# Nanobody variants against an archaeal Roadblock/LAMTOR2 protein

The target was a Roadblock/LAMTOR2 domain-containing protein from Archaea, possibly represented here by a single domain.

Target sequence: MIENVVRAYTHLPGVVESWMQKLDGTMIAPSRDGVNGVRSWTTAERLARESGLGQLQEWWIESDQGAVIASKTGDDSLLWLKTDSPRRLGRCAHEVRRTRSDLANLLR

Starting nanobody (VHH) sequence: QLQLVESGGGLVQAGGSMRLSCAASGSSYSPTQGWHRQAPGKQRELVAAILIAYTKYDDSVKGRFTISRDNTKNTVYLQMNSLKVEDTAVYYCARIHGNPDDPDYWGQGTQVTVSS

The site was mostly helical and joined the target's N-terminal stretch, M1 to H11, with its C-terminal stretch, R98 to R108. In the starting binder's CDR2, L51 lay against target M1 and V5, I52 against V5, Y9, T99 and L103, A53 against A8, and Y54 against N4 and V5. CDR1 residues S30 and T32 hydrogen-bonded to target D102. In CDR3, H97 hydrogen-bonded to target N105 and P100 rested on M1.

All structures and outcomes here were computed rather than measured, with binding predicted from a model's assessment of the interface. Each round mutated the working design, the best binder up to that point, and was judged against it.

## Round 1: G98H

G98H in CDR3 was predicted to be beneficial and was carried forward. Glycine had only grazed target N105 and L106, whereas histidine hydrogen-bonded to the N105 backbone and lay against N105 and R108. These contacts apparently outweighed the loss of binder T32's hydrogen bond to target D102.

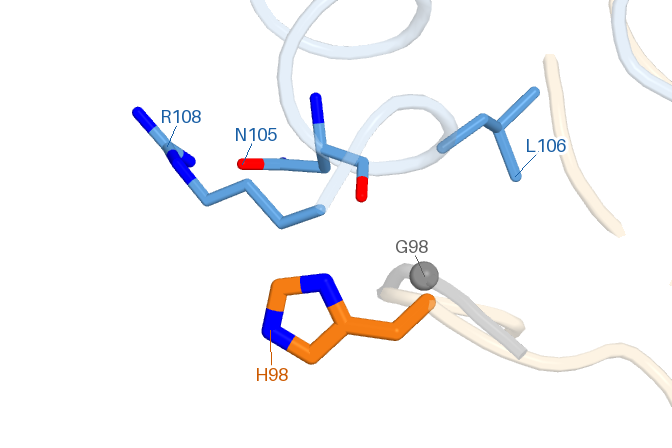
G98H near target N105, L106 and R108, with the old residue gray, the new one orange and target residues blue. Only one of the repeated predictions is pictured each time, with dashes for its possible hydrogen bonds; the discussion ignores those that don't recur across predictions.

## Round 2: Y54F

Y54F in CDR2 scored far below the working design. Tyrosine had hydrogen-bonded to target N4 and packed against N4 and V5, and the variant could not be placed reliably. Phenylalanine lacks only the hydroxyl, which suggested that this group mattered.

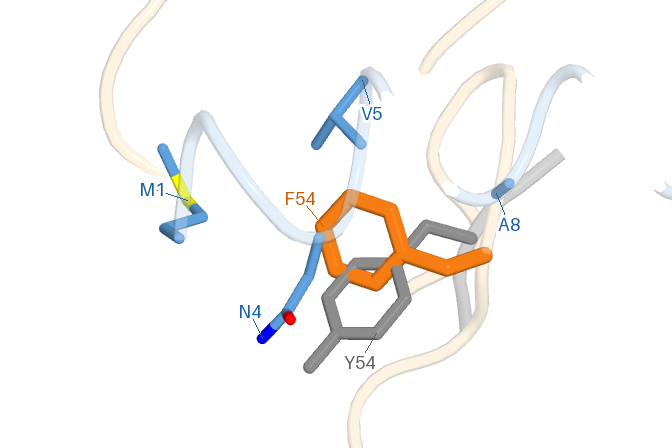
Y54F laid onto the earlier pose, with target M1, N4, V5 and A8.

## Round 3: L51D

With L51D in CDR2, the modelled interface deteriorated sharply, leaving no dependable binding mode. Leucine had sat against target M1 and V5, nonpolar side chains that probably made poor neighbours for a carboxylate.

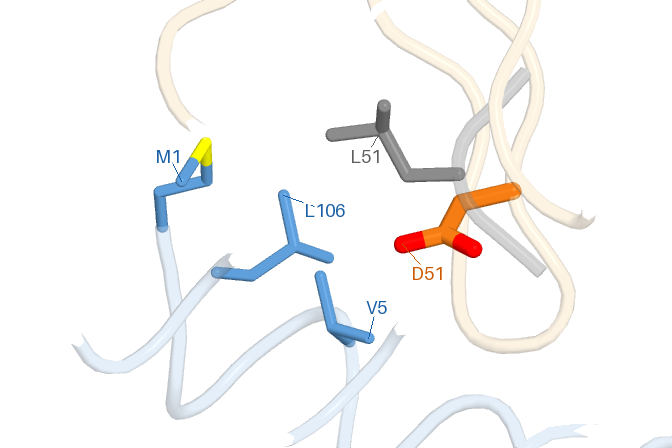
L51D superimposed on the earlier pose, beside target M1, V5 and L106.

## Round 4: H98M

The H98M variant was predicted to bind far worse, and its placement was uncertain. Methionine's side chain cannot donate the hydrogen bond that histidine made to the target's N105 backbone, so bulk alone seemed insufficient beside N105 and R108.

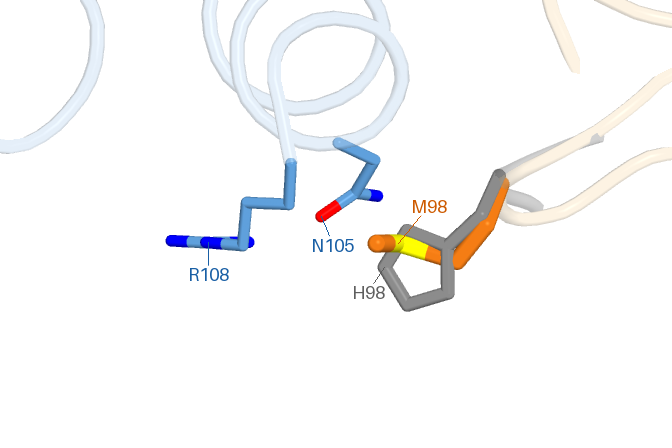
H98M laid onto the earlier pose, with target N105 and R108.

## Round 5: L51V

L51V was predicted to be strongly deleterious and gave no trustworthy complex. Valine is still hydrophobic, but being shorter and β-branched, it may have failed to reach target M1 and V5 as leucine had.

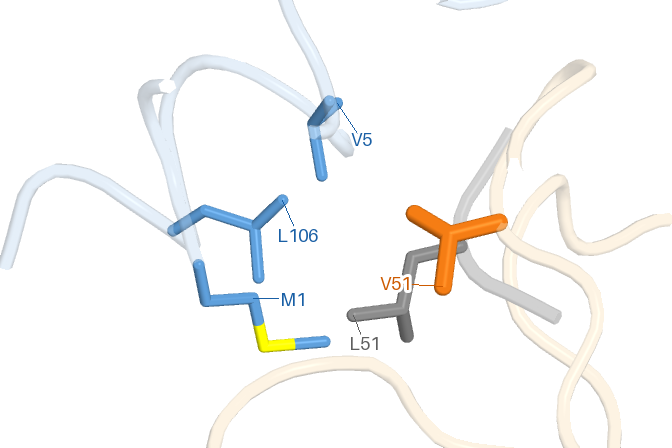
L51V beside target M1, V5 and L106.

## Round 6: T32H

T32H in CDR1 scored far below the working design. Threonine had only brushed target D102 and L106, yet the variant could not be positioned with confidence. Those light contacts did not explain the drop, though the ring may have needed too much room.

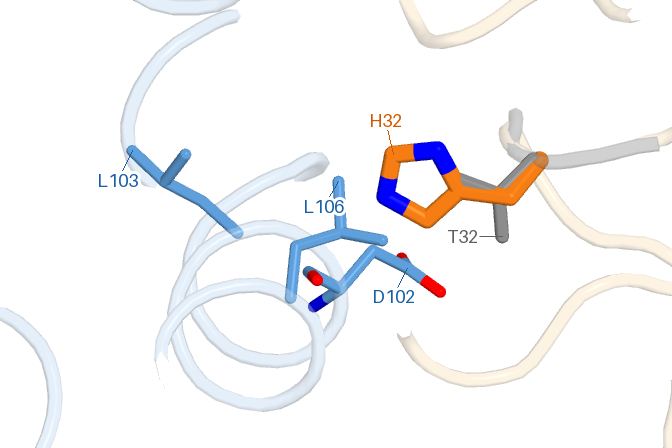
T32H overlaid on the earlier pose, near target D102, L103 and L106.

## Round 7: Y54L

The modelled interface deteriorated greatly with Y54L, and no reliable arrangement emerged. Leucine removed both the aromatic ring and the capacity to hydrogen-bond to target N4, and hydrophobicity alone appeared to be no substitute.

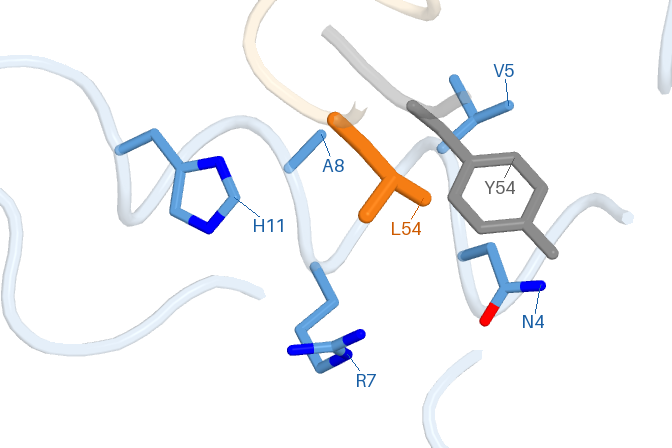
Y54L among target N4, V5, R7, A8 and H11.

## Round 8: A53V

A53V in CDR2 was predicted to bind much worse. Alanine had rested on target A8, with its backbone hydrogen-bonded to target H11. Valine may have crowded this close approach, although the variant's structure was too uncertain to show it.

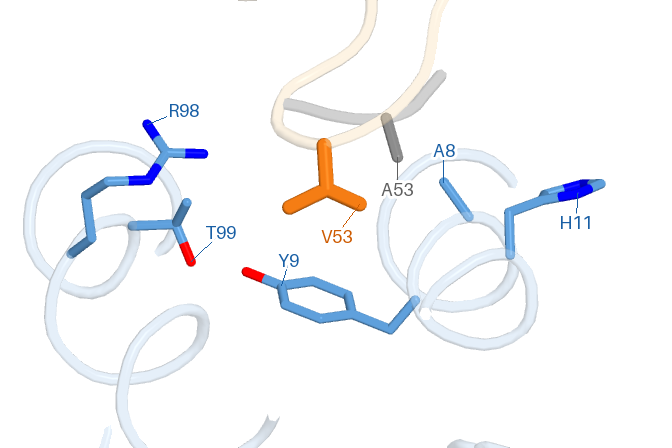
A53V with target A8, Y9, H11, R98 and T99.

## Round 9: L51F

L51F scored far below the working design, without a convincing binding geometry. Charged, smaller and larger replacements had now all fared badly, suggesting that the surface at target M1 and V5 favored leucine's shape as well as its hydrophobicity.

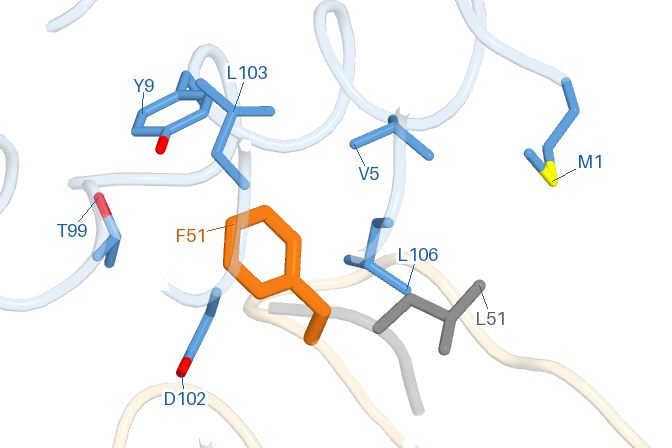
L51F amid target residues including M1, V5, Y9, L103 and L106.

## Round 10: H97R

The modelled interface improved with H97R in CDR3, which joined G98H in the working design. Arginine kept histidine's packing against target N105 but not its hydrogen bond, and binder P31 lost contact with target T99. The contacts did not account for the gain, though positive charge near target D102 may have helped.

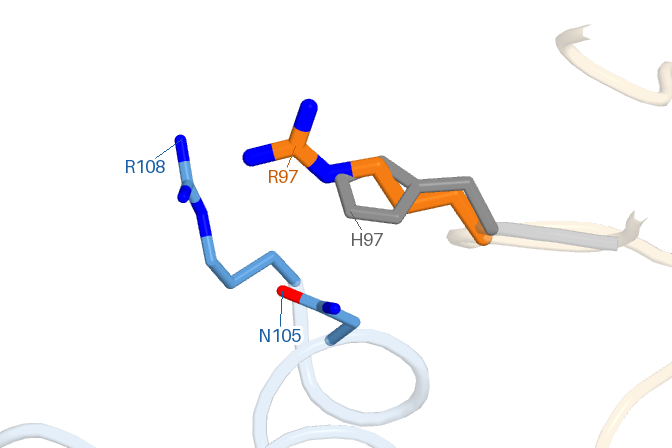
H97R beside target N105 and R108.

## Round 11: R97N

R97N was predicted to be deleterious. Asparagine stayed against target N105 and added a hydrogen bond to it, but binder H98 lost its packing on that residue. The new bond apparently did not compensate for that loss or for the removal of arginine's length and charge.

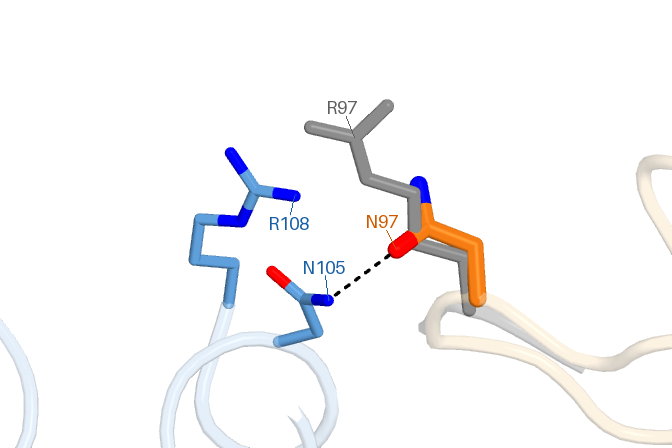
R97N near target N105 and R108.

## Round 12: Y54L

Y54L, now tested alongside R97, scored far below the working design and again lacked a credible placement. The CDR3 change evidently did not make tyrosine's contacts with target N4 and V5 dispensable.

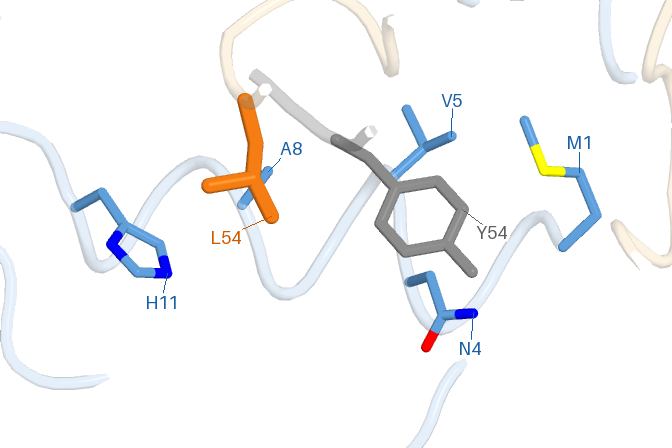
Y54L with target M1, N4, V5, A8 and H11.

## Round 13: R97E

The R97E variant was predicted to bind worse. Where arginine had leaned on target N105, glutamate only skimmed D102, N105 and L106, although binder P31 regained contact with target T99. Reduced packing and repulsion from D102 were both plausible causes.

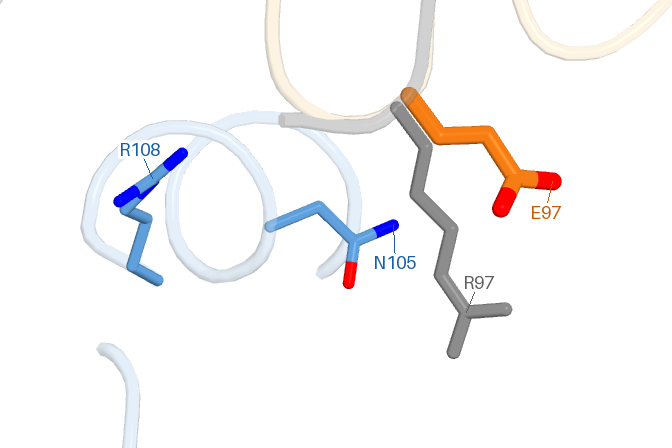
R97E next to target N105 and R108.

## Round 14: P100K

P100K in CDR3 was predicted to be highly deleterious, and the binder's orientation became unreliable. Proline had packed against target M1. A flexible, charged lysine may have disturbed both this nonpolar contact and the loop's shape.

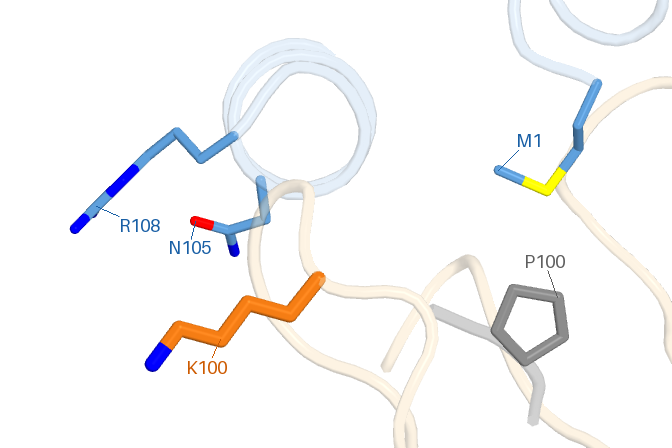
P100K laid onto the earlier pose, with target M1, N105 and R108.

## Round 15: P31S

P31S in CDR1 scored above the working design and was kept with G98H and H97R. Proline had simply rested against target D102, while serine hydrogen-bonded to it through both backbone and side chain. The gain probably came from offering the carboxylate an amide NH and a hydroxyl, both absent from proline.

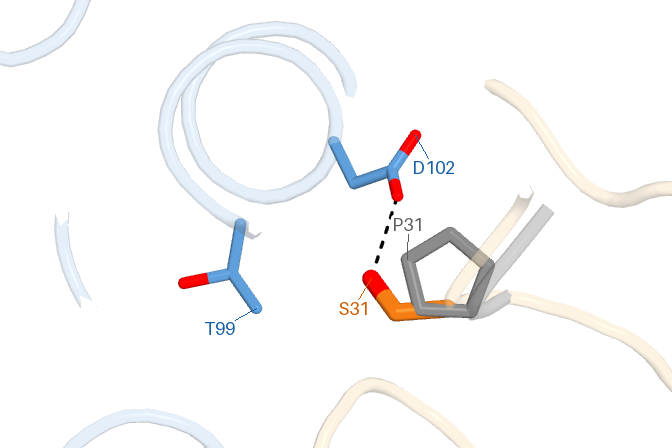
P31S beside target T99 and D102.

## Round 16: Y54N

With Y54N, the modelled interface deteriorated severely. Asparagine still packed against target N4 and V5, but the hydrogen bond to N4 disappeared, as did the one from binder A53's backbone to target H11. A short polar group seemed unable to replace a hydroxyl held out on a ring.

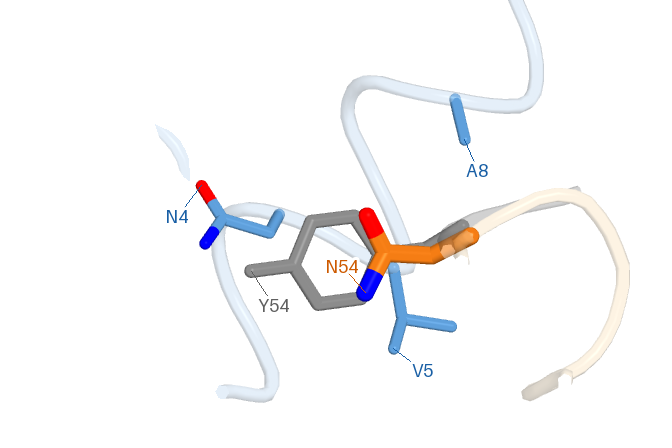
Y54N near target N4, V5 and A8.

## Round 17: S30K

S30K in CDR1 was predicted to be neutral and was not retained. By this stage serine made only marginal contact with target D102, and lysine did likewise. A hydrogen bond from binder Y29 to target R98 was lost at no evident net cost.

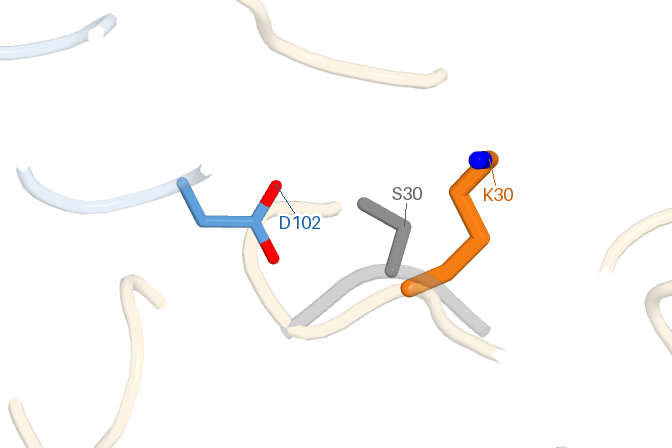
S30K next to target D102.

## Round 18: I96L

I96L in CDR3 scored below the working design. Isoleucine had lightly touched target L106, and leucine made no consistent target contact. So small a contact change explained little, and an effect on loop conformation was possible.

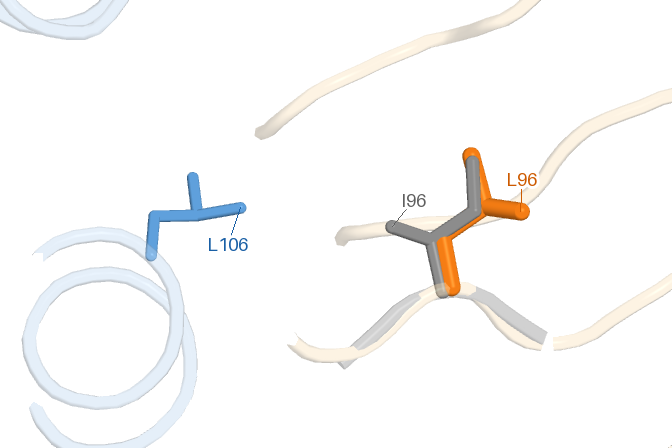
I96L near target L106.

## Round 19: T32K

The T32K variant was predicted to bind far worse, with no well-defined complex. Threonine by now nestled against target D102 and L106. Lysine might have paired with D102 but, like histidine, was perhaps too large for the space.

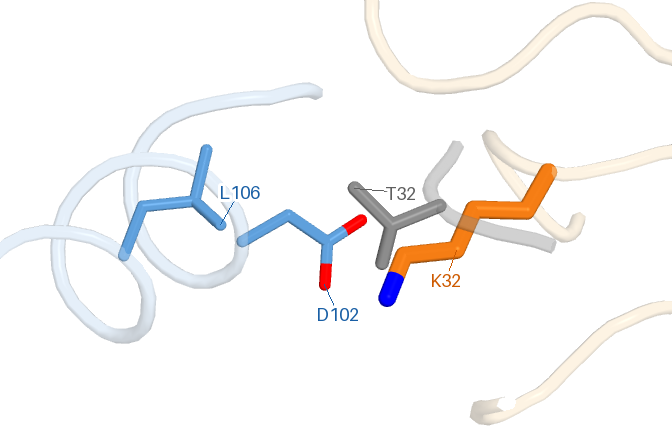
T32K beside target D102 and L106.

## The design with P31S, H97R and G98H

The best design in the series carried P31S, H97R and G98H. It scored far above the start, and its interface was predicted with confidence.

Final nanobody sequence: QLQLVESGGGLVQAGGSMRLSCAASGSSYSSTQGWHRQAPGKQRELVAAILIAYTKYDDSVKGRFTISRDNTKNTVYLQMNSLKVEDTAVYYCARIRHNPDDPDYWGQGTQVTVSS

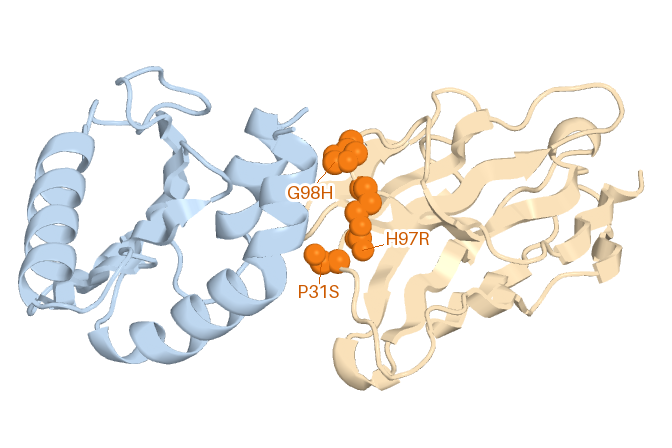
The whole final complex, with the target pale blue, the binder pale orange and the side chains differing from the start as orange spheres.

## What the predictions favored

On the target's N-terminal side, the predictions favored a closely fitted CDR2: leucine at binder position 51 against target M1 and V5, a small alanine at 53 against A8, and tyrosine at 54 to hydrogen-bond to N4. Every replacement tried at these positions was strongly disfavored, even conservative ones, as was lysine in place of binder P100 beside target M1. Binder I52 bridged both target stretches with nonpolar contacts but was never varied.

On the C-terminal side, they favored hydrogen-bond donors, with binder S31 facing target D102 and binder H98 facing the N105 backbone. At binder position 97, arginine against target N105 was preferred to histidine, asparagine or glutamate. The predictions argued against larger side chains at binder T32, methionine at 98 and leucine in place of I96, while position 30 tolerated lysine.